# A minibinder for a carrier domain-containing protein

The target is a carrier domain-containing protein from Bacteroidota, or possibly one domain of it.

Target sequence: MTKDEIKAEIKGVIEPYVMQKELLDNLSDEIQLIGDLKINSAHVVDIVLDIEEKYDITIDDESINKMNTIGEAIEVILEKMKKD

Starting binder sequence: NPESEEERRRREEMVREKNKFFAKLAIPEIKEKAEESGGKTEEEVLEEMLDDVRAVVDRLKETYGVNGEEEYMAELNRLIEEAKNQ

The two are predicted to dock like this:
Amino acid sequence: MTKDEIKAEIKGVIEPYVMQKELLDNLSDEIQLIGDLKINSAHVVDIVLDIEEKYDITIDDESINKMNTIGEAIEVILEKMKKD
Amino acid sequence: NPESEEERRRREEMVREKNKFFAKLAIPEIKEKAEESGGKTEEEVLEEMLDDVRAVVDRLKETYGVNGEEEYMAELNRLIEEAKNQ
Repeated sequence: MTKDEIKAEIKGVIEPYVMQKELLDNLSDEIQLIGDLKINSAHVVDIVLDIEEKYDITIDDESINKMNTIGEAIEVILEKMKKD
Repeated sequence: NPESEEERRRREEMVREKNKFFAKLAIPEIKEKAEESGGKTEEEVLEEMLDDVRAVVDRLKETYGVNGEEEYMAELNRLIEEAKNQ
């Protein structure tokens, strides 16, 4: 899958939890999941687990620490999919 | 296929670490809500968030088959208590 395809799928996963829906219209790689999108901590758990199920991957603690922005999240997903 | 004991131990350890990690993610949120309230303690905010806490633990239990509630709650309480001593 391409980075653009993954970004579009992530957008669908996070959309229910994003307060400012306008940010989803132009989801740049630099947007921060918690700081910019204002997703609460419990919903971050849901998002991580939804992604793991969607792509059949395991995202460990170290990888979650790297997923501060949309771009970083895409890179972690790509990395985990290639190891599978 | 039956899971080996080693595979079960690794899975249980992974879930405990995920519970501890997700508990740490809640700490900045708890602190912000306590500050915004102007009077609530972090413990009071945590009590208000217990449904969210249980949802996280339940989701991990459903996903991996391991109940990490004790590890989640212990880590939250530890971090909240640590903040009082600073």

Every structure and binding effect described here is predicted by computation, not measured.

## The two binder helices

Variant 1 makes the replacements L25→V and E29→D in the binder's first helix. L25 grazes target S41 and V44, while E29 hydrogen-bonds to the backbone and side chain of S41. Predicted binding is about unchanged, and the starting design remains the parent sequence.

V25 rests more fully against target S41 and V44. The shorter D29 still hydrogen-bonds to the serine but no longer to its backbone, and binder V56 loses contact with target A42. These small shifts may offset one another.

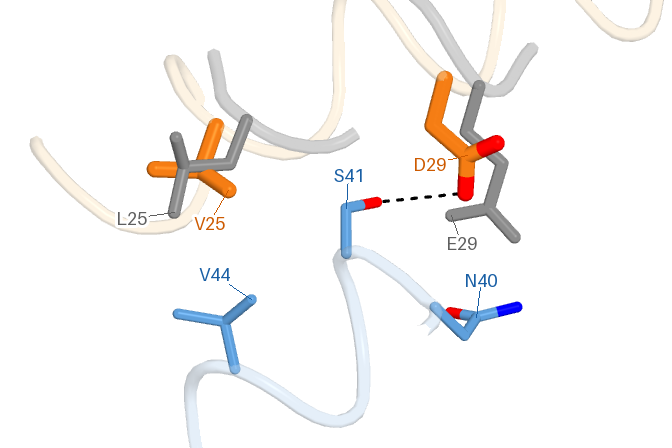
L25→V and E29→D beside target N40, S41 and V44, with old side chains in gray, new ones in orange and target residues in blue. The close-ups each come from a single predicted structure, whose polar contacts are dashed; the discussion ignores those that don't recur across predictions.

Variant 2 places R59→W and L60→W in the second helix. R59 forms salt bridges with target D46 and D50, and both old residues lie against target L49. The result is a large predicted loss, with no reliable placement of the binder. Tryptophan cannot supply the positive charge, and adjacent bulky rings may crowd the target helix.

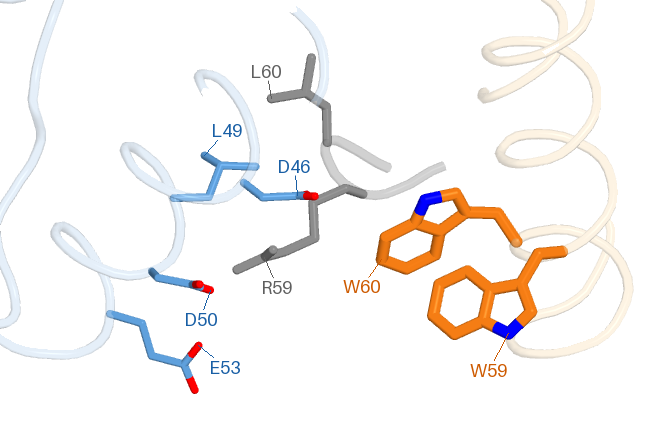
R59→W and L60→W, overlaid on the parent pose, near target D46, L49 and D50.

Variant 3 combines F21→H with R59→N. F21 covers target D61, I64 and N65, while R59 pairs with target D46 and D50. This variant scores below the parent sequence, and its position on the target is uncertain. A more polar ring near I64 could be responsible, as could the missing charge near the aspartates.

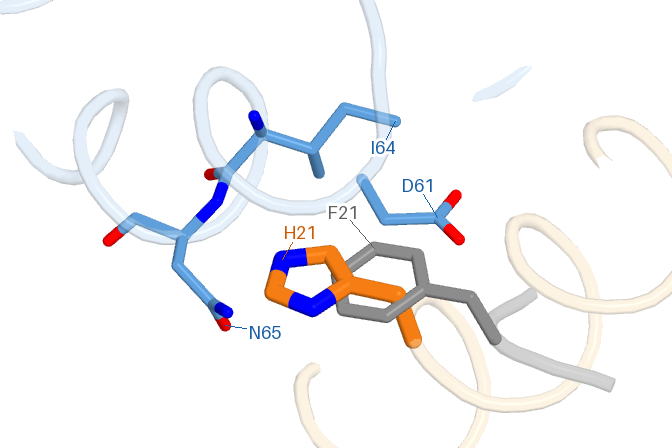
F21→H beside target D61, I64 and N65.

Variant 4 pairs F22→W, at a residue touching target V45 and I64, with R59→S at the salt-bridging arginine. It scores about level with the parent sequence and is not kept.

W22 spreads across target V44, V45, V48 and I64, and S59 hydrogen-bonds to target D46. Binder K18 loses its bonds to target E52 and I59, while binder E17 is no longer close to the like charge of target D61. Broader hydrophobic contact and less repulsion may compensate for the lost salt bridges.

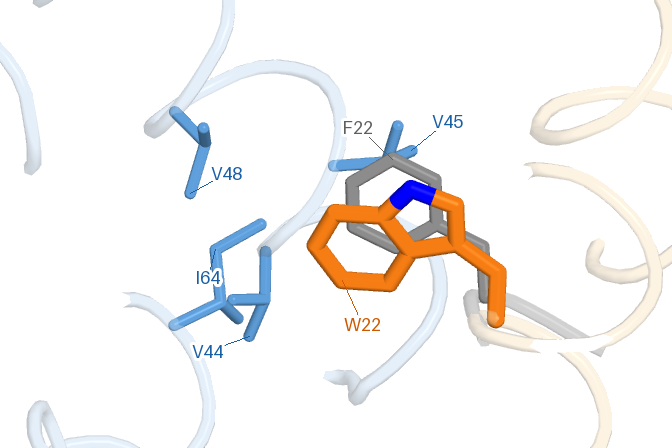
F22→W among target V44, V45, V48 and I64.

In variant 5, A26→T enlarges a residue that only brushes target S41, and R59→E reverses the charge facing target D46 and D50. A predicted loss follows, without a dependable bound structure. Repulsion between the glutamate and the aspartates is a likely cause, although the threonine may contribute.

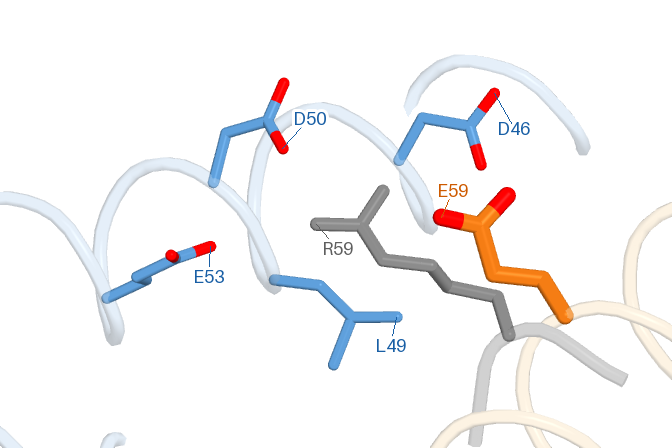
R59→E near target D46, L49, D50 and E53.

## Polar contacts and their nonpolar neighbors

Variant 6 carries K18→N and R59→D. K18 makes a salt bridge with target E52 and a hydrogen bond to the backbone of target I59, and R59 pairs with target D46 and D50. The variant scores far below the parent sequence and has no well-defined binding mode. Removing positive charges and adding a negative one probably suits this acidic surface poorly.

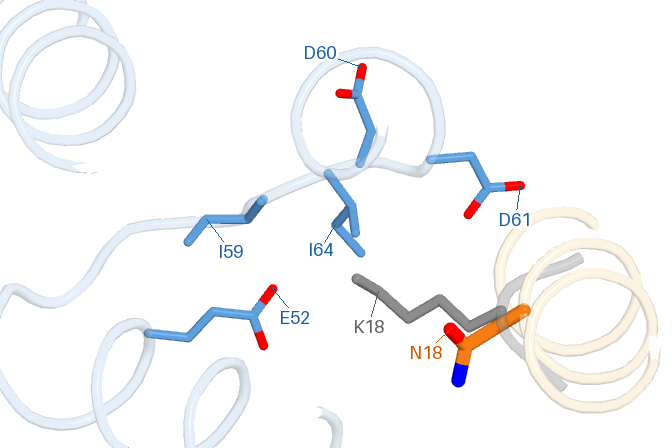
K18→N, overlaid on the parent pose, near target E52, I59, D60 and D61.

Variant 7 introduces E17→H and V56→L. E17 sits near the like-charged target D61, and V56 contacts target A42 and V45. There is no clear predicted change, so the parent sequence stays. H17 makes only glancing contact with D61, and L56 keeps the valine's partners. This suggests that the repulsion is mild and that binder position 56 can hold a somewhat larger aliphatic group.

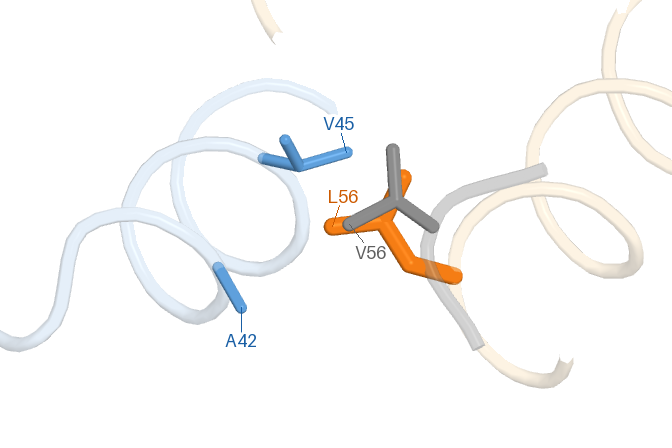
V56→L beside target A42 and V45.

Variant 8 joins K18→N to L25→S, replacing the lysine bonded to target E52 and I59 and the leucine that skims target S41 and V44. The predicted loss is large, and the new contacts cannot be assigned. Asparagine lacks the charge and reach of lysine, and serine offers little to a valine. Unlike variant 4, this one probably has no added packing to make up for the lysine's bonds.

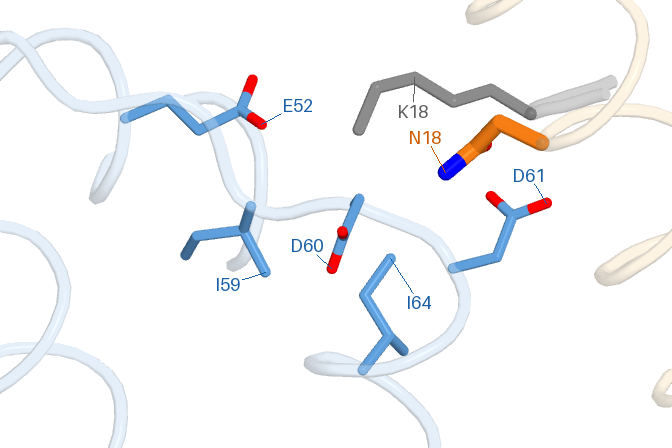
K18→N in variant 8, superimposed on the parent pose, with target E52, I59 and I64.

Variant 9 consists of A26→D and Y64→E. A26 lies at the fringe of target S41, while Y64 leans on target L49 and hydrogen-bonds to target E52. It scores far below the parent sequence, with no settled orientation on the target. Both replacements add negative charge near an acidic face, and a glutamate at binder position 64 would be expected to repel E52.

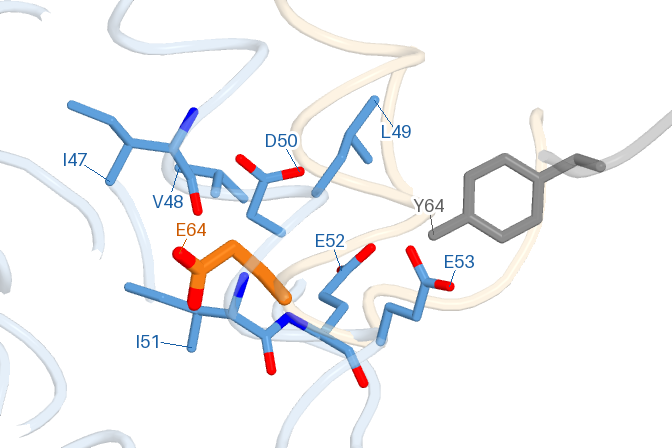
Y64→E, overlaid on the parent pose, along target residues I47 to E53.

Variant 10 tests F22→L and D52→V. F22 contacts target V45 and I64, and D52 rests on target A42. The pair brings a predicted loss and leaves the bound geometry unclear. Leucine may fill the hydrophobic patch less fully than phenylalanine, but its effect cannot be separated from that of the valine.

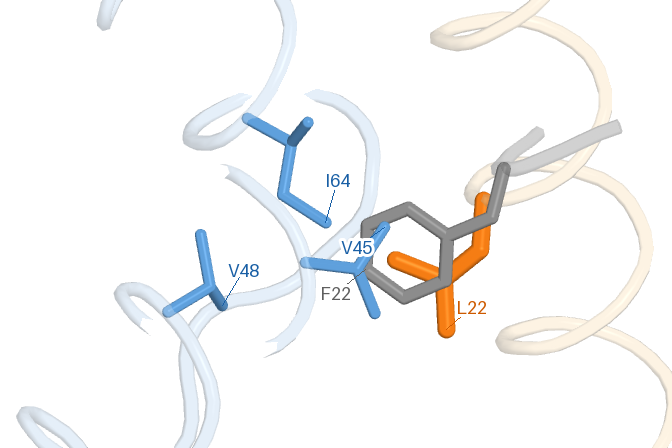
F22→L beside target V45, V48 and I64.

## The surface around target I64 and the interface margins

Variant 11 makes N1→S and F21→I. N1 has no lasting contact with the target, whereas F21 lies over target D61, I64 and N65. The outcome is a large predicted gain, and this variant becomes the parent sequence.

I21 sits against target D60, D61 and I64. Elsewhere, binder F22 reaches target L49, binder K24 forms a salt bridge with target D61, and binder E29 meets target N40. Binder E17 is no longer close to D61, although binder Y64 loses its hydrogen bond to target E52. The smaller side chain at position 21 plausibly lets the helix settle more favorably, though it is not tested apart from N1→S.

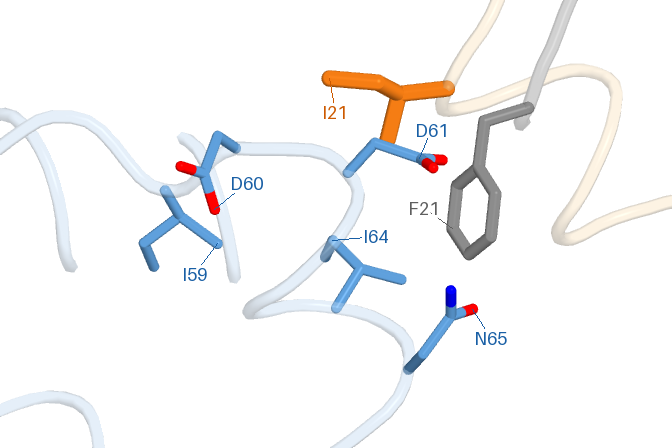
F21→I near target D60, D61, I64 and N65.

Variant 12 adds E42→L and M49→K in the second helix, where neither old residue steadily touches the target. It scores above the parent sequence, and both replacements are carried forward. The new residues make no steady contact either, so the interface contacts do not explain the gain. A less negative overall charge might help against an acidic partner.

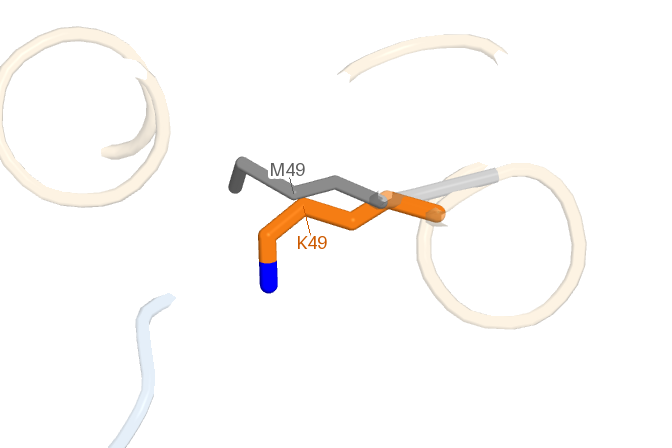
M49→K, with no target residue near enough to be drawn.

Variant 13 introduces F22→Y and Y64→M. In the current parent sequence, F22 contacts target V45, V48 and L49, and Y64 lightly touches target L49 and E52. A large predicted loss results.

Y22 retains only V45, M64 has no persistent partner, and binder K18 loses its hydrogen bond to the backbone of target I59. Since the larger tryptophan is accommodated in variant 4, a hydroxyl among nonpolar side chains is a likelier problem at position 22 than size alone. Removing the ring at binder position 64 may also matter.

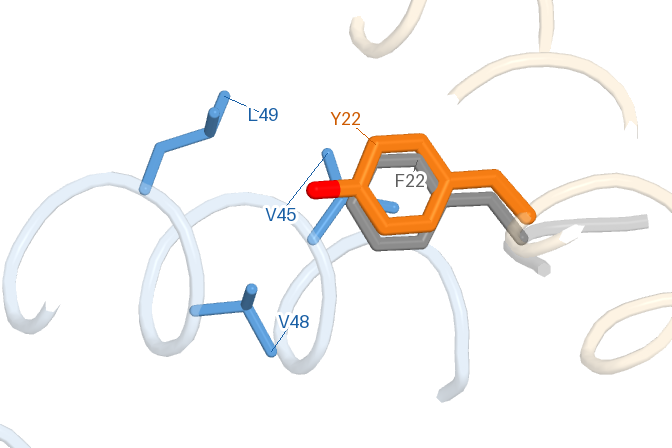
F22→Y beside target V45, V48 and L49.

Variant 14 couples K18→N with L25→Y. K18 still bonds to target E52 and I59, and L25 just reaches target I34, S41 and V44. The variant scores far below the parent sequence and cannot be placed reliably. Tyrosine may be too bulky here, but K18→N has now accompanied large losses with different partners, which points toward the missing lysine.

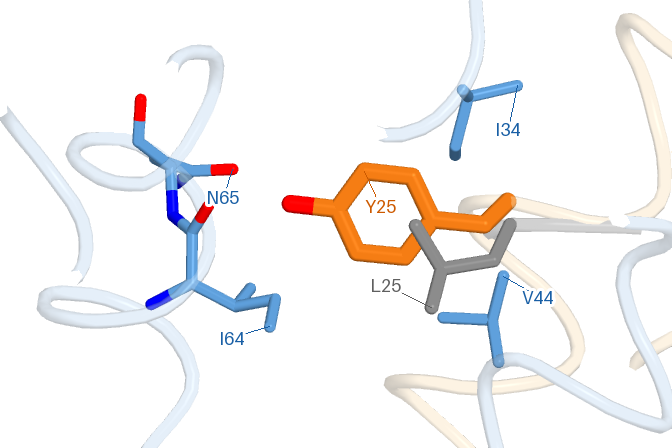
L25→Y, overlaid on the parent pose, near target I34, V44, I64 and N65.

In variant 15 the replacements are I21→H and E29→N. I21 contacts target D60, D61 and I64, while E29 touches target N40 and hydrogen-bonds to target S41. The prediction is a large loss, with no trustworthy model of the complex. As in variant 3, histidine may be a poor partner for I64, and asparagine may be too short to preserve the bonds to S41.

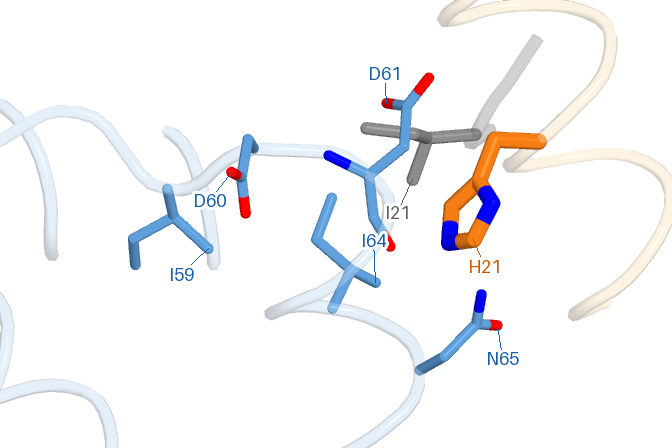
I21→H near target D60, D61 and I64.

Variant 16 combines I21→A with K49→M, which restores the starting methionine. I21 lies against target D60, D61 and I64, and K49 has no steady partner. This gives a predicted gain, and the variant becomes the parent sequence.

A21 keeps contact with D61 and I64, M49 grazes target S41, and binder K18 now lies against I64. Binder E17 returns to the side of D61 despite their like charges. The salt bridge from binder K24 disappears, as do the contacts of binder F22 with target L49 and binder D52 with target A42. Alanine may let the first helix approach more closely, but the contact changes are mixed and neither replacement is isolated.

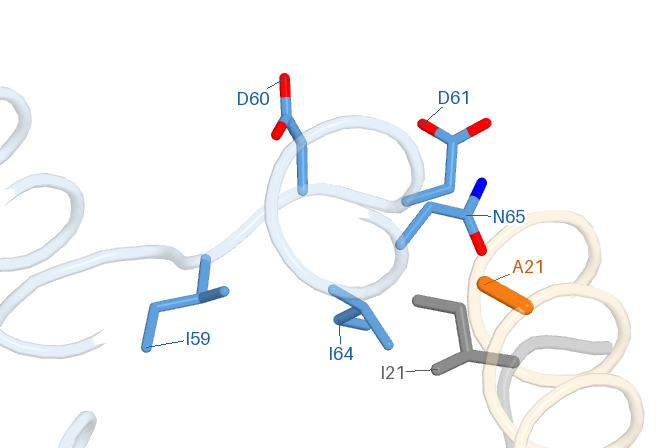
I21→A near target D60, D61 and I64.

Variant 17 makes R54→F and E62→R, at second-helix positions without steady target contacts. It scores below the parent sequence and is set aside. Neither new side chain engages the target, although binder D52 regains target A42 and binder T63 loses target L49. The cause is unclear and may be an indirect shift of the helix.

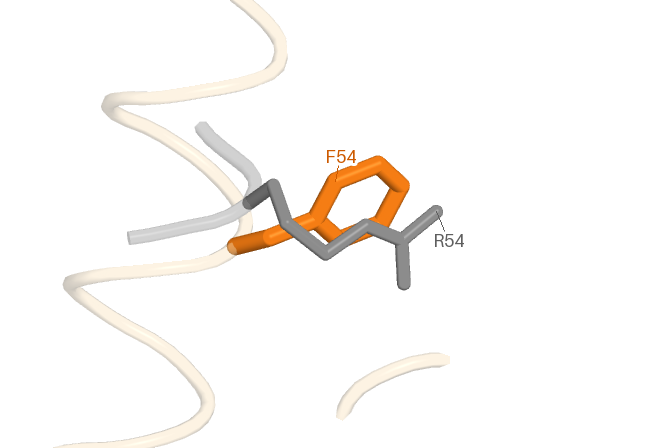
R54→F, with no target residue close enough to show.

## The whole interface

Variant 16 is the best design overall and scores far above the start, with a confidently predicted interface. It differs from the start by N1→S, F21→A and E42→L.

Final binder sequence: SPESEEERRRREEMVREKNKAFAKLAIPEIKEKAEESGGKTLEEVLEEMLDDVRAVVDRLKETYGVNGEEEYMAELNRLIEEAKNQ

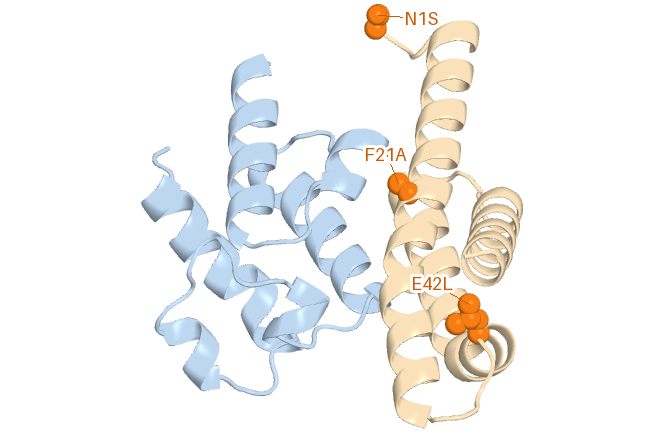
The final complex, with the target in pale blue, the binder in pale orange and side chains that differ from the start as orange spheres.

The predictions favor a binder that covers the target's hydrophobic patch with nonpolar side chains. On the first helix, F22 meets target V45, V48 and I64, and L25 meets target V44. On the second, V56, L60, T63 and Y64 together cover target A42, V45 and L49. Binder position 21 does best in variants with alanine or isoleucine in place of a ring. Position 22 appears to prefer a large hydrophobic ring, while positions 25 and 56 seem to accept either valine or leucine.

Around this patch, the predictions favor long, positive side chains facing the target's acids: binder K18 toward target E52 and the I59 backbone, and binder R59 toward target D46 and D50. Hydrogen bonds from binder E29 to target S41 and from binder Y64 to target E52 complete the rim.

The binder residues to avoid, judging from paired replacements, are asparagine at 18, histidine at 21, tyrosine or leucine at 22, acids at 59 or 64, and tryptophans at both 59 and 60.